# Designing a nanobody against a DUF1905 domain-containing protein

Target, a DUF1905 domain-containing protein from Campylobacterota: MCNTIQKSYKFKSVLIQPNGWVFAPLPSSLKIEAVHPFGRTPIVATIDNNSWNTSIWTQKDGQSMIAIPKKIRGSLCKGDTVKIKFIFDHDRFV

Starting nanobody, numbered sequentially like the target: QVQLQESGGGLVAAGGSLRLSCAASGNISIFMEMGWYRQAPGKERELVASIFSSGKTDYADSVKGRFTISRDNAKNTVYLAMASLKPEDTAVYYCAALKLRDDIEDLSRDPMTVYWGQGTQVTVSS

This is the structural model for those sequences.
Amino acid sequence: MCNTIQKSYKFKSVLIQPNGWVFAPLPSSLKIEAVHPFGRTPIVATIDNNSWNTSIWTQKDGQSMIAIPKKIRGSLCKGDTVKIKFIFDHDRFV
Amino acid sequence: QVQLQESGGGLVAAGGSLRLSCAASGNISIFMEMGWYRQAPGKERELVASIFSSGKTDYADSVKGRFTISRDNAKNTVYLAMASLKPEDTAVYYCAALKLRDDIEDLSRDPMTVYWGQGTQVTVSS
């Protein structure tokens, strides 16, 4: 394949903080196929101009979320709204 | 660095029972989810059972009602009680744990880390 076009996904999310971790839940309309142990799907995520390698964590009931590490979230906390972009990182699919 | 060590595997007759243990070198309360996966010869590794930090459990359909996952935080150990074993349960069983790293510095490293044990063989004879 001479050229590859990667589809990007965008959504807004209200951050949650269960058990001390900060997550951005995905909208239920965005179905994620879990392809790795623990329902992980490798992605490259972006908030504003900050990109990082991470995974979507999809639970058995179909709820998906992205953990937002301290270096990315800065002062953002639970209850804040963020806009997230991501692409699937197929090179990290096992 | 967390290490996971499985024990309790072996040879057992069909209809028998085994209890697998997964001892962690550190505090298991730091994991979002722990679980057991298995891999039979020529097959991909598949989920058997998992337990979330909340205590919620999940099972593969093929083991529901026969297998039970539990954990003991004081002993930093996760267990898999296997009953009514079938030849189809023959596999290497792996303990796995999912950890979130909140304060990563290298943004090329996925903050969601999976730790694996070495595996323990379970063989169910007919």

Nothing was measured: all structures and effects on binding were predicted by a model.

## Design 1: L107F

The binder's L107, in CDR3, lay against target W52, K71 and I72 and formed a backbone hydrogen bond with N53. According to the structural model, L107F left binding essentially unaffected. Phenylalanine kept all these contacts, so the site apparently had room for a ring but gained nothing from it.

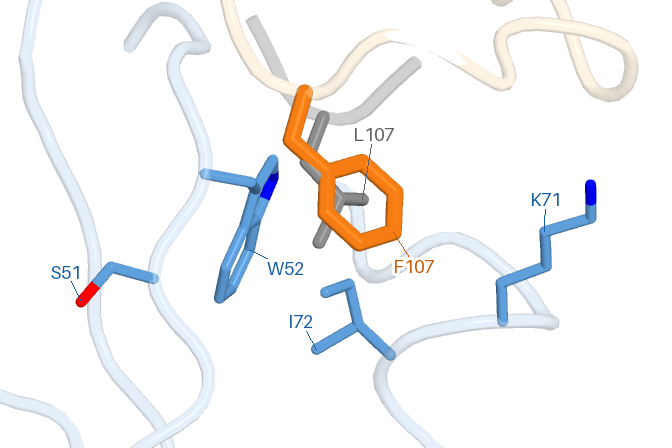
L107F near target W52, K71 and I72, with the old side chain gray, the new one orange and target residues blue. Only one of the repeated predictions is pictured each time, with dashes for its possible hydrogen bonds; the discussion ignores those that don't recur across predictions.

## Design 2: L107D

The same leucine, resting on target W52, K71 and I72, was replaced with aspartate. The modeled complex suggested that L107D loosened binding versus the parent sequence. Aspartate touched target P69, K71 and I72 but lost W52 and the backbone bond to N53. A short, charged group probably suited this largely nonpolar patch poorly.

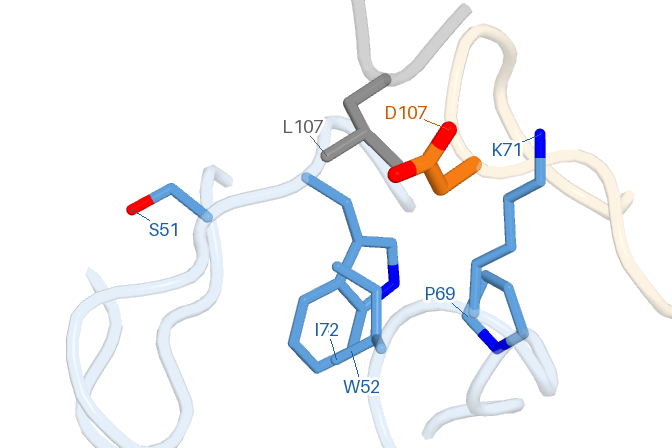
L107D with target W52, P69, K71 and I72.

## Design 3: D110T

D110 in CDR3 formed salt bridges with target R40 and R92, touched T54 and hydrogen-bonded to S55. With D110T introduced, predicted affinity fell sharply. The model could not place this binder reliably, so its contacts were unknown, but removing a negative charge beside arginines was a plausible cause.

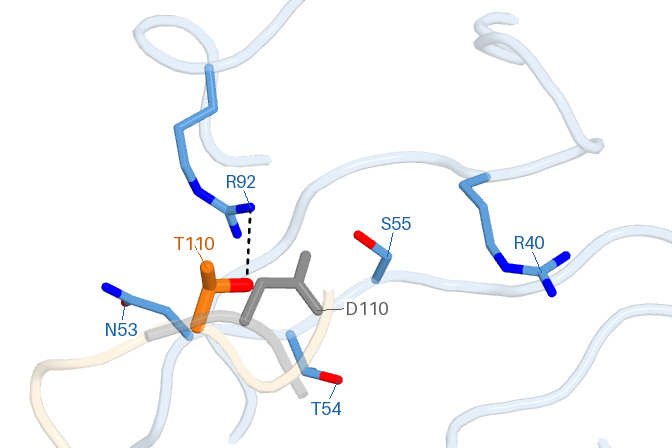
D110T with target R40, T54, S55 and R92.

## Design 4: L98I

L98 in CDR3 sat against the rings of target F38 and W57. With L98I, recognition of the target was expected to deteriorate. Isoleucine kept F38 but exchanged W57 for R40, and binder D102 lost its backbone bond to target K70. Branching closer to the backbone may have fitted less well here.

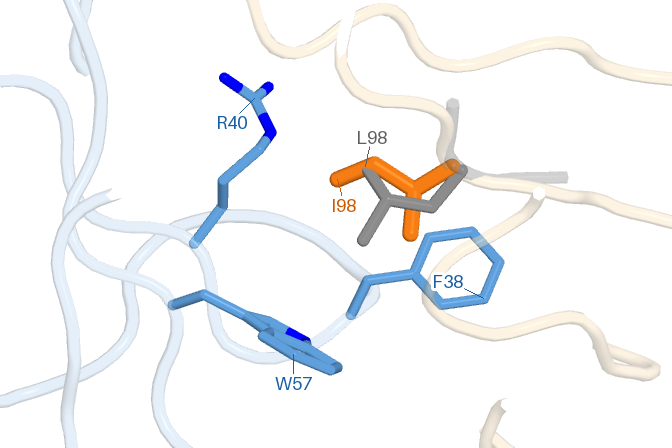
L98I with target F38, R40 and W57.

## Design 5: R101L

R101 in CDR3 only grazed target P69. Once R101L was introduced, the predicted interaction strengthened, and this design became the parent sequence.

Leucine made just as little contact. Elsewhere, binder S53 gained a hydrogen bond to target N19 and binder D110 one to the backbone of target S55, while salt bridges to target K60 and R40 disappeared. The contacts did not clearly explain the gain, though shedding a positive charge may have helped against a site rich in lysine and arginine.

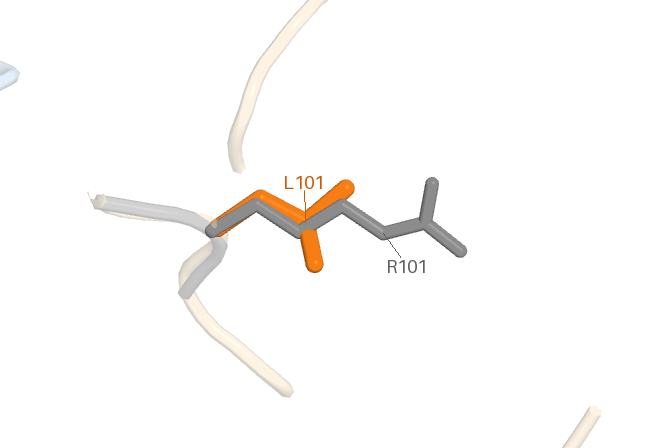
R101L, with no target residue close enough to be drawn.

## Design 6: Y59M

Y59 in CDR2 hydrogen-bonded to target K60 through its backbone. According to the structural model, Y59M made no real difference to binding. Methionine lost that bond and hardly reached K60, suggesting that the contact contributed little.

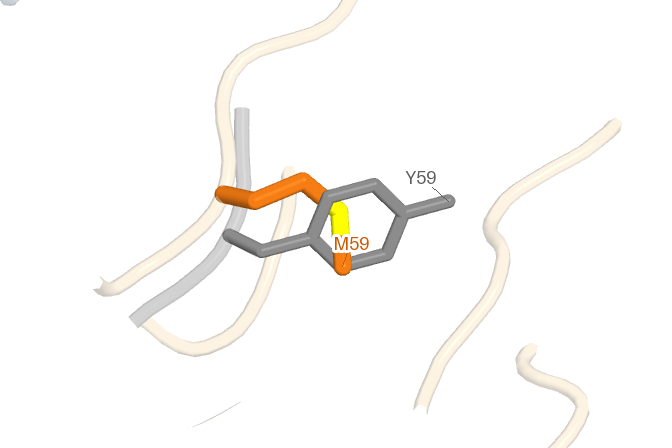
Y59M, with no target residue near enough to be shown.

## Design 7: D110E

In the current parent sequence, D110 touched target T54, hydrogen-bonded to the side chain and backbone of S55, and paired with R92. The modeled complex suggested that D110E did not appreciably change binding. Glutamate gave up the bond to the S55 backbone but kept the rest, including the salt bridge. Charge seemed to matter more than exact length.

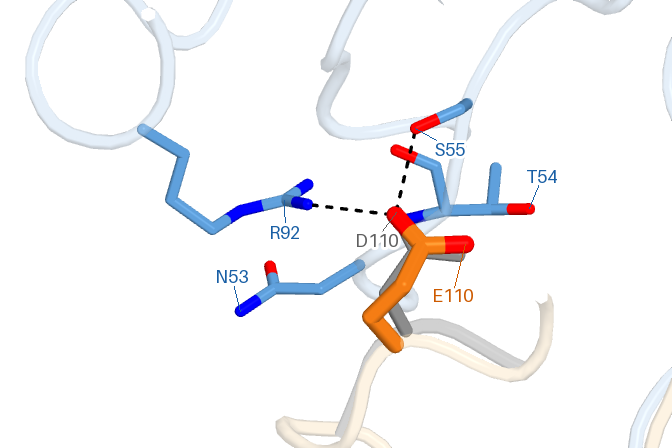
D110E with target T54, S55 and R92.

## Design 8: R109M

R109 in CDR3 merely brushed target N53. With R109M introduced, predicted affinity held steady. Methionine was equally peripheral and no other contacts changed, so removing a positive charge was evidently not helpful everywhere.

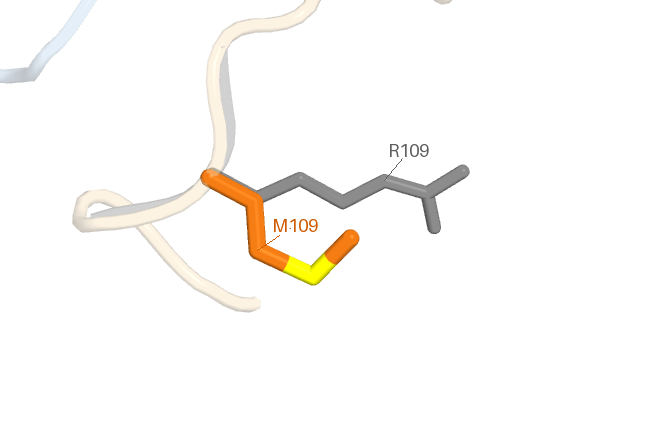
R109M, with no target residue within drawing range.

## Design 9: L107F

This replacement was repeated with R101L present, where L107 still met target W52, K71, I72 and the N53 backbone. Recognition of the target was expected to continue largely unaltered. Phenylalanine again reproduced leucine's contacts, supporting the idea that either side chain could cover this patch.

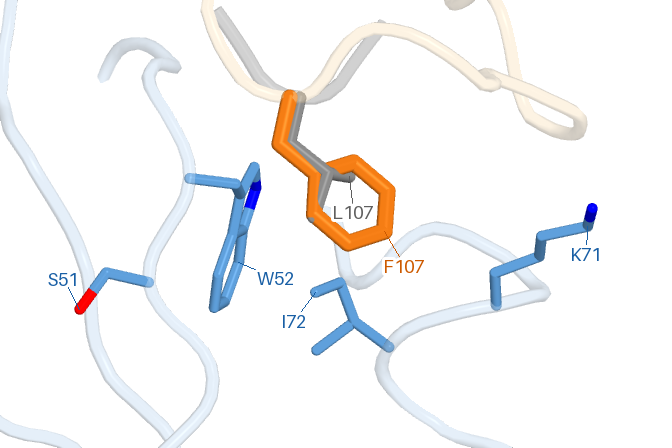
L107F with target S51, W52, K71 and I72.

## Design 10: F52E

The binder's F52, in CDR2, rested on target W57 and Q59. Once F52E was introduced, the predicted interaction persisted at about the same strength. Glutamate left both residues for target K60, hydrogen-bonding to its backbone, and binder E33 and S50 also engaged that lysine. The new polar contacts may have offset the lost aromatic packing.

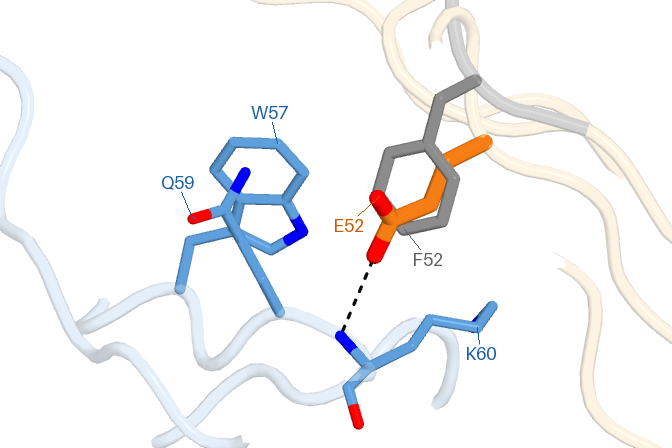
F52E with target W57, Q59 and K60.

## Design 11: I104P

I104 in CDR3 leaned on target P69. According to the structural model, I104P decreased binding. Proline still touched P69, although binder S53 lost its bond to target N19. The local contacts offered no explanation, but proline's restricted backbone may have strained the loop.

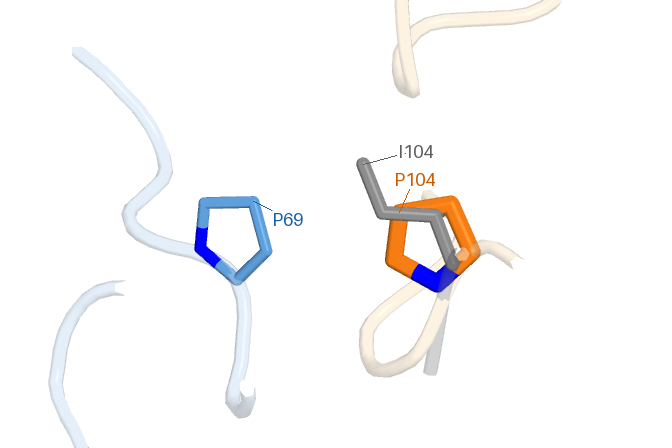
I104P with target P69.

## Design 12: L107I

L107, spanning target W52, K71 and I72, was next replaced with its isomer. The modeled complex suggested that L107I loosened binding versus the parent sequence. Isoleucine kept W52, K71 and the backbone bond to N53 but lost I72. Being hydrophobic was apparently not enough, since only leucine and phenylalanine reached both W52 and I72.

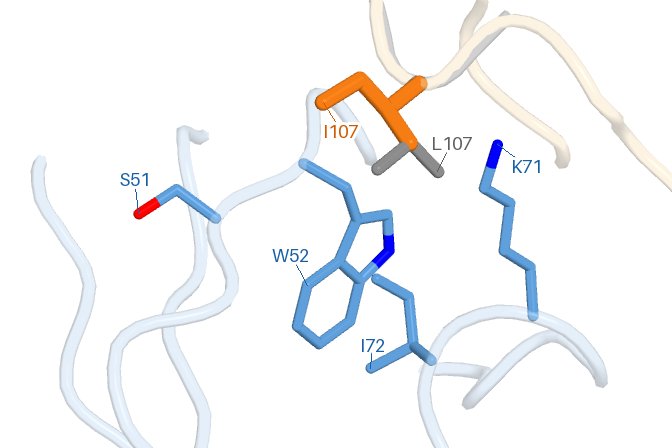
L107I with target W52, K71 and I72.

## Design 13: M112F

M112 in CDR3 lay against target S55 and W57. With M112F introduced, predicted affinity rose, and this design became the parent sequence, retaining R101L.

Phenylalanine kept those contacts and reached target R40, while binder L100 regained contact with target F23. A broad, rigid ring probably filled the space between arginine and tryptophan better than flexible methionine, and aromatic rings can interact favorably with both.

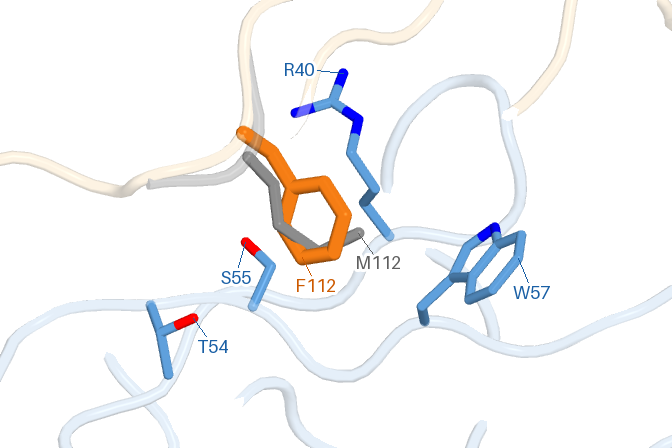
M112F with target R40, S55 and W57.

## Design 14: E105D

E105 in CDR3 hydrogen-bonded to target K71 through its backbone. With E105D, recognition of the target was expected to stay much the same. Aspartate preserved the bond, which presumably did not depend on side-chain length.

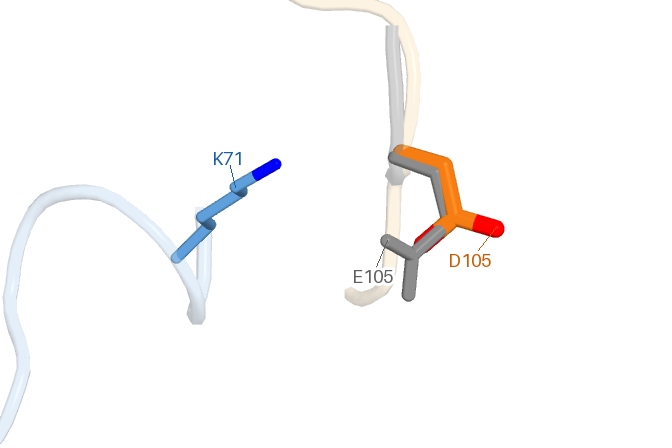
E105D with target K71.

## Design 15: D110F

D110, still engaging target T54, S55 and R92, was replaced with phenylalanine. Once D110F was introduced, the predicted interaction weakened greatly. The ring touched target N53, T54 and R92 but made no salt bridge or hydrogen bonds, and other binder residues lost contacts with target F38 and W57. Bulk apparently could not substitute for the carboxylate.

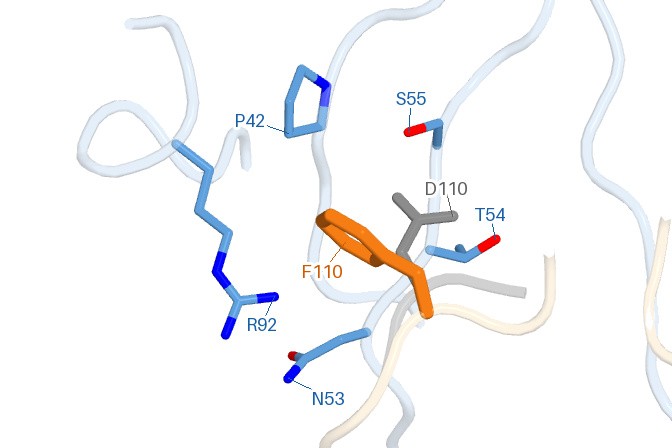
D110F with target N53, T54, S55 and R92.

## Design 16: D110H

Histidine was then placed at D110, the partner of target T54, S55 and R92. According to the structural model, D110H decreased binding severely. Histidine hydrogen-bonded to S55, R92 and the T54 backbone, but the salt bridge was gone, and binder L98 and F112 lost target W57. Since only glutamate had been a tolerated replacement, the position most likely required a negative charge.

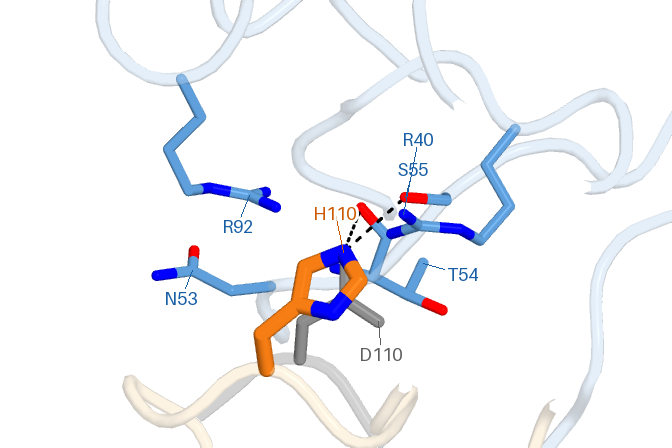
D110H with target T54, S55 and R92.

## Design 17: G35I

G35 in CDR1 made only marginal contact with target F38. The modeled complex suggested that G35I loosened binding drastically. Isoleucine did reach F38, but the binder's framework residue Y37 lost both its packing against that residue and its hydrogen bond to the F38 backbone. The added bulk probably took up space that F38 needed.

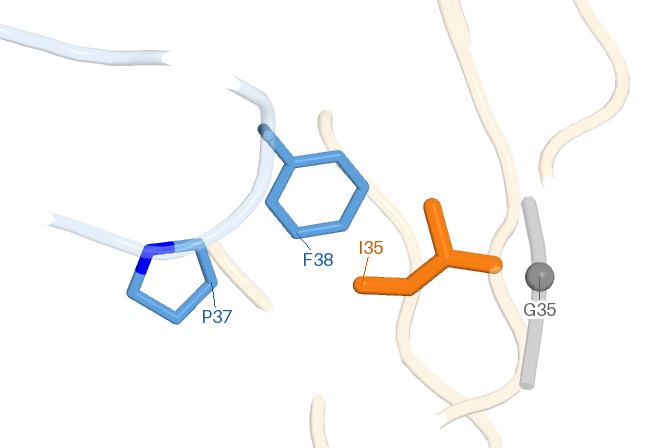
G35I with target P37 and F38.

## Design 18: E33L

E33 in CDR1 touched target F38 and hydrogen-bonded to W57. With E33L introduced, predicted affinity rose, and this design became the parent sequence.

Leucine gave up the hydrogen bond and nestled against both rings. A nonpolar side chain likely suited these aromatic neighbors better than a carboxylate, which is costly to strip of water. The gain came despite lost contacts with target N19, F23 and Q59 elsewhere.

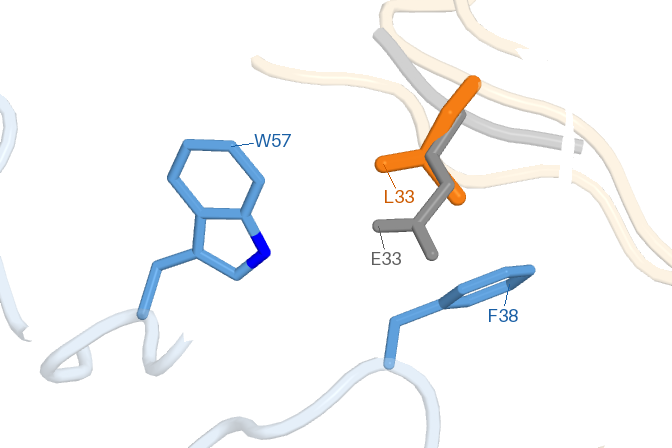
E33L with target F38 and W57.

## Design 19: A97I

A97 in CDR3 scarcely contacted target F38. With A97I, recognition of the target was expected to remain about the same, so the parent sequence was kept. Isoleucine also stayed at the fringe of F38, suggesting that its extra bulk added little to the interface.

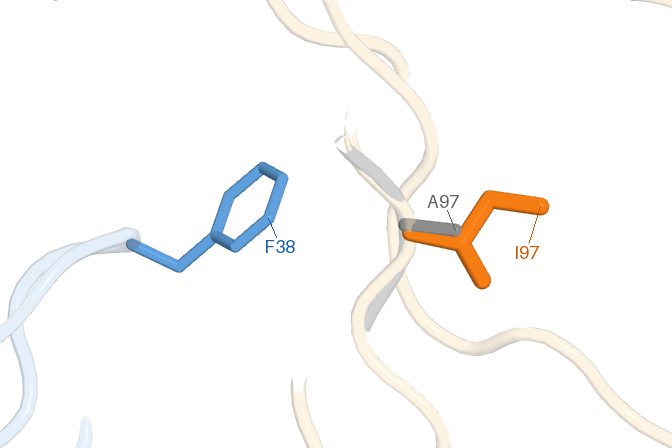
A97I with target F38.

## What the predictions favor

The best design combined E33L, R101L and M112F and was predicted to bind far better than the starting nanobody, with a confidently modeled interface.

Final sequence: QVQLQESGGGLVAAGGSLRLSCAASGNISIFMLMGWYRQAPGKERELVASIFSSGKTDYADSVKGRFTISRDNAKNTVYLAMASLKPEDTAVYYCAALKLLDDIEDLSRDPFTVYWGQGTQVTVSS

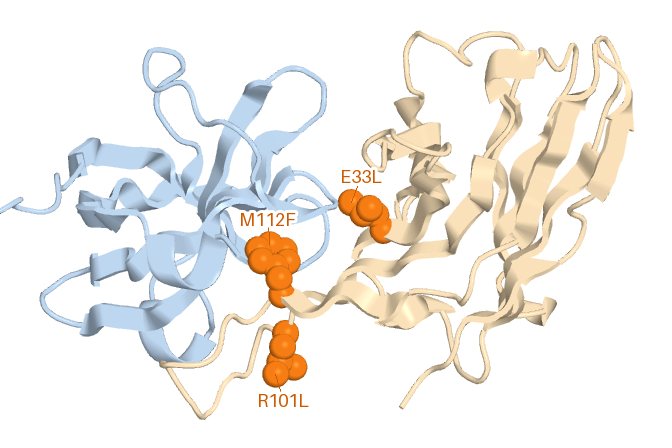
The final complex, with the target pale blue, the binder pale orange and the side chains that differ from the start as orange spheres.

CDR3 carried most of the modeled interface. The clearest preference was for an acidic residue at binder position 110, facing target S55 and R92. At 107, the predictions favored leucine or phenylalanine across target W52, K71 and I72.

Around target F38 and W57, they favored well-fitted nonpolar side chains: leucine at binder positions 33 and 98, and phenylalanine at 112, which also reached target R40. Glycine at 35 appeared to leave room for binder Y37 to hold target F38. Leucine was preferred to arginine at 101, for uncertain reasons, while 52, 59, 97, 105 and 109 each tolerated the replacement tried. Binder L100, against target W21, F23 and A67, and binder D102, paired with target R73, also contributed contacts but were never varied.

The predictions argued against losing the charge at 110, adding bulk at 35, proline at 104, aspartate at 107, and isoleucine in place of leucine at 98 or 107.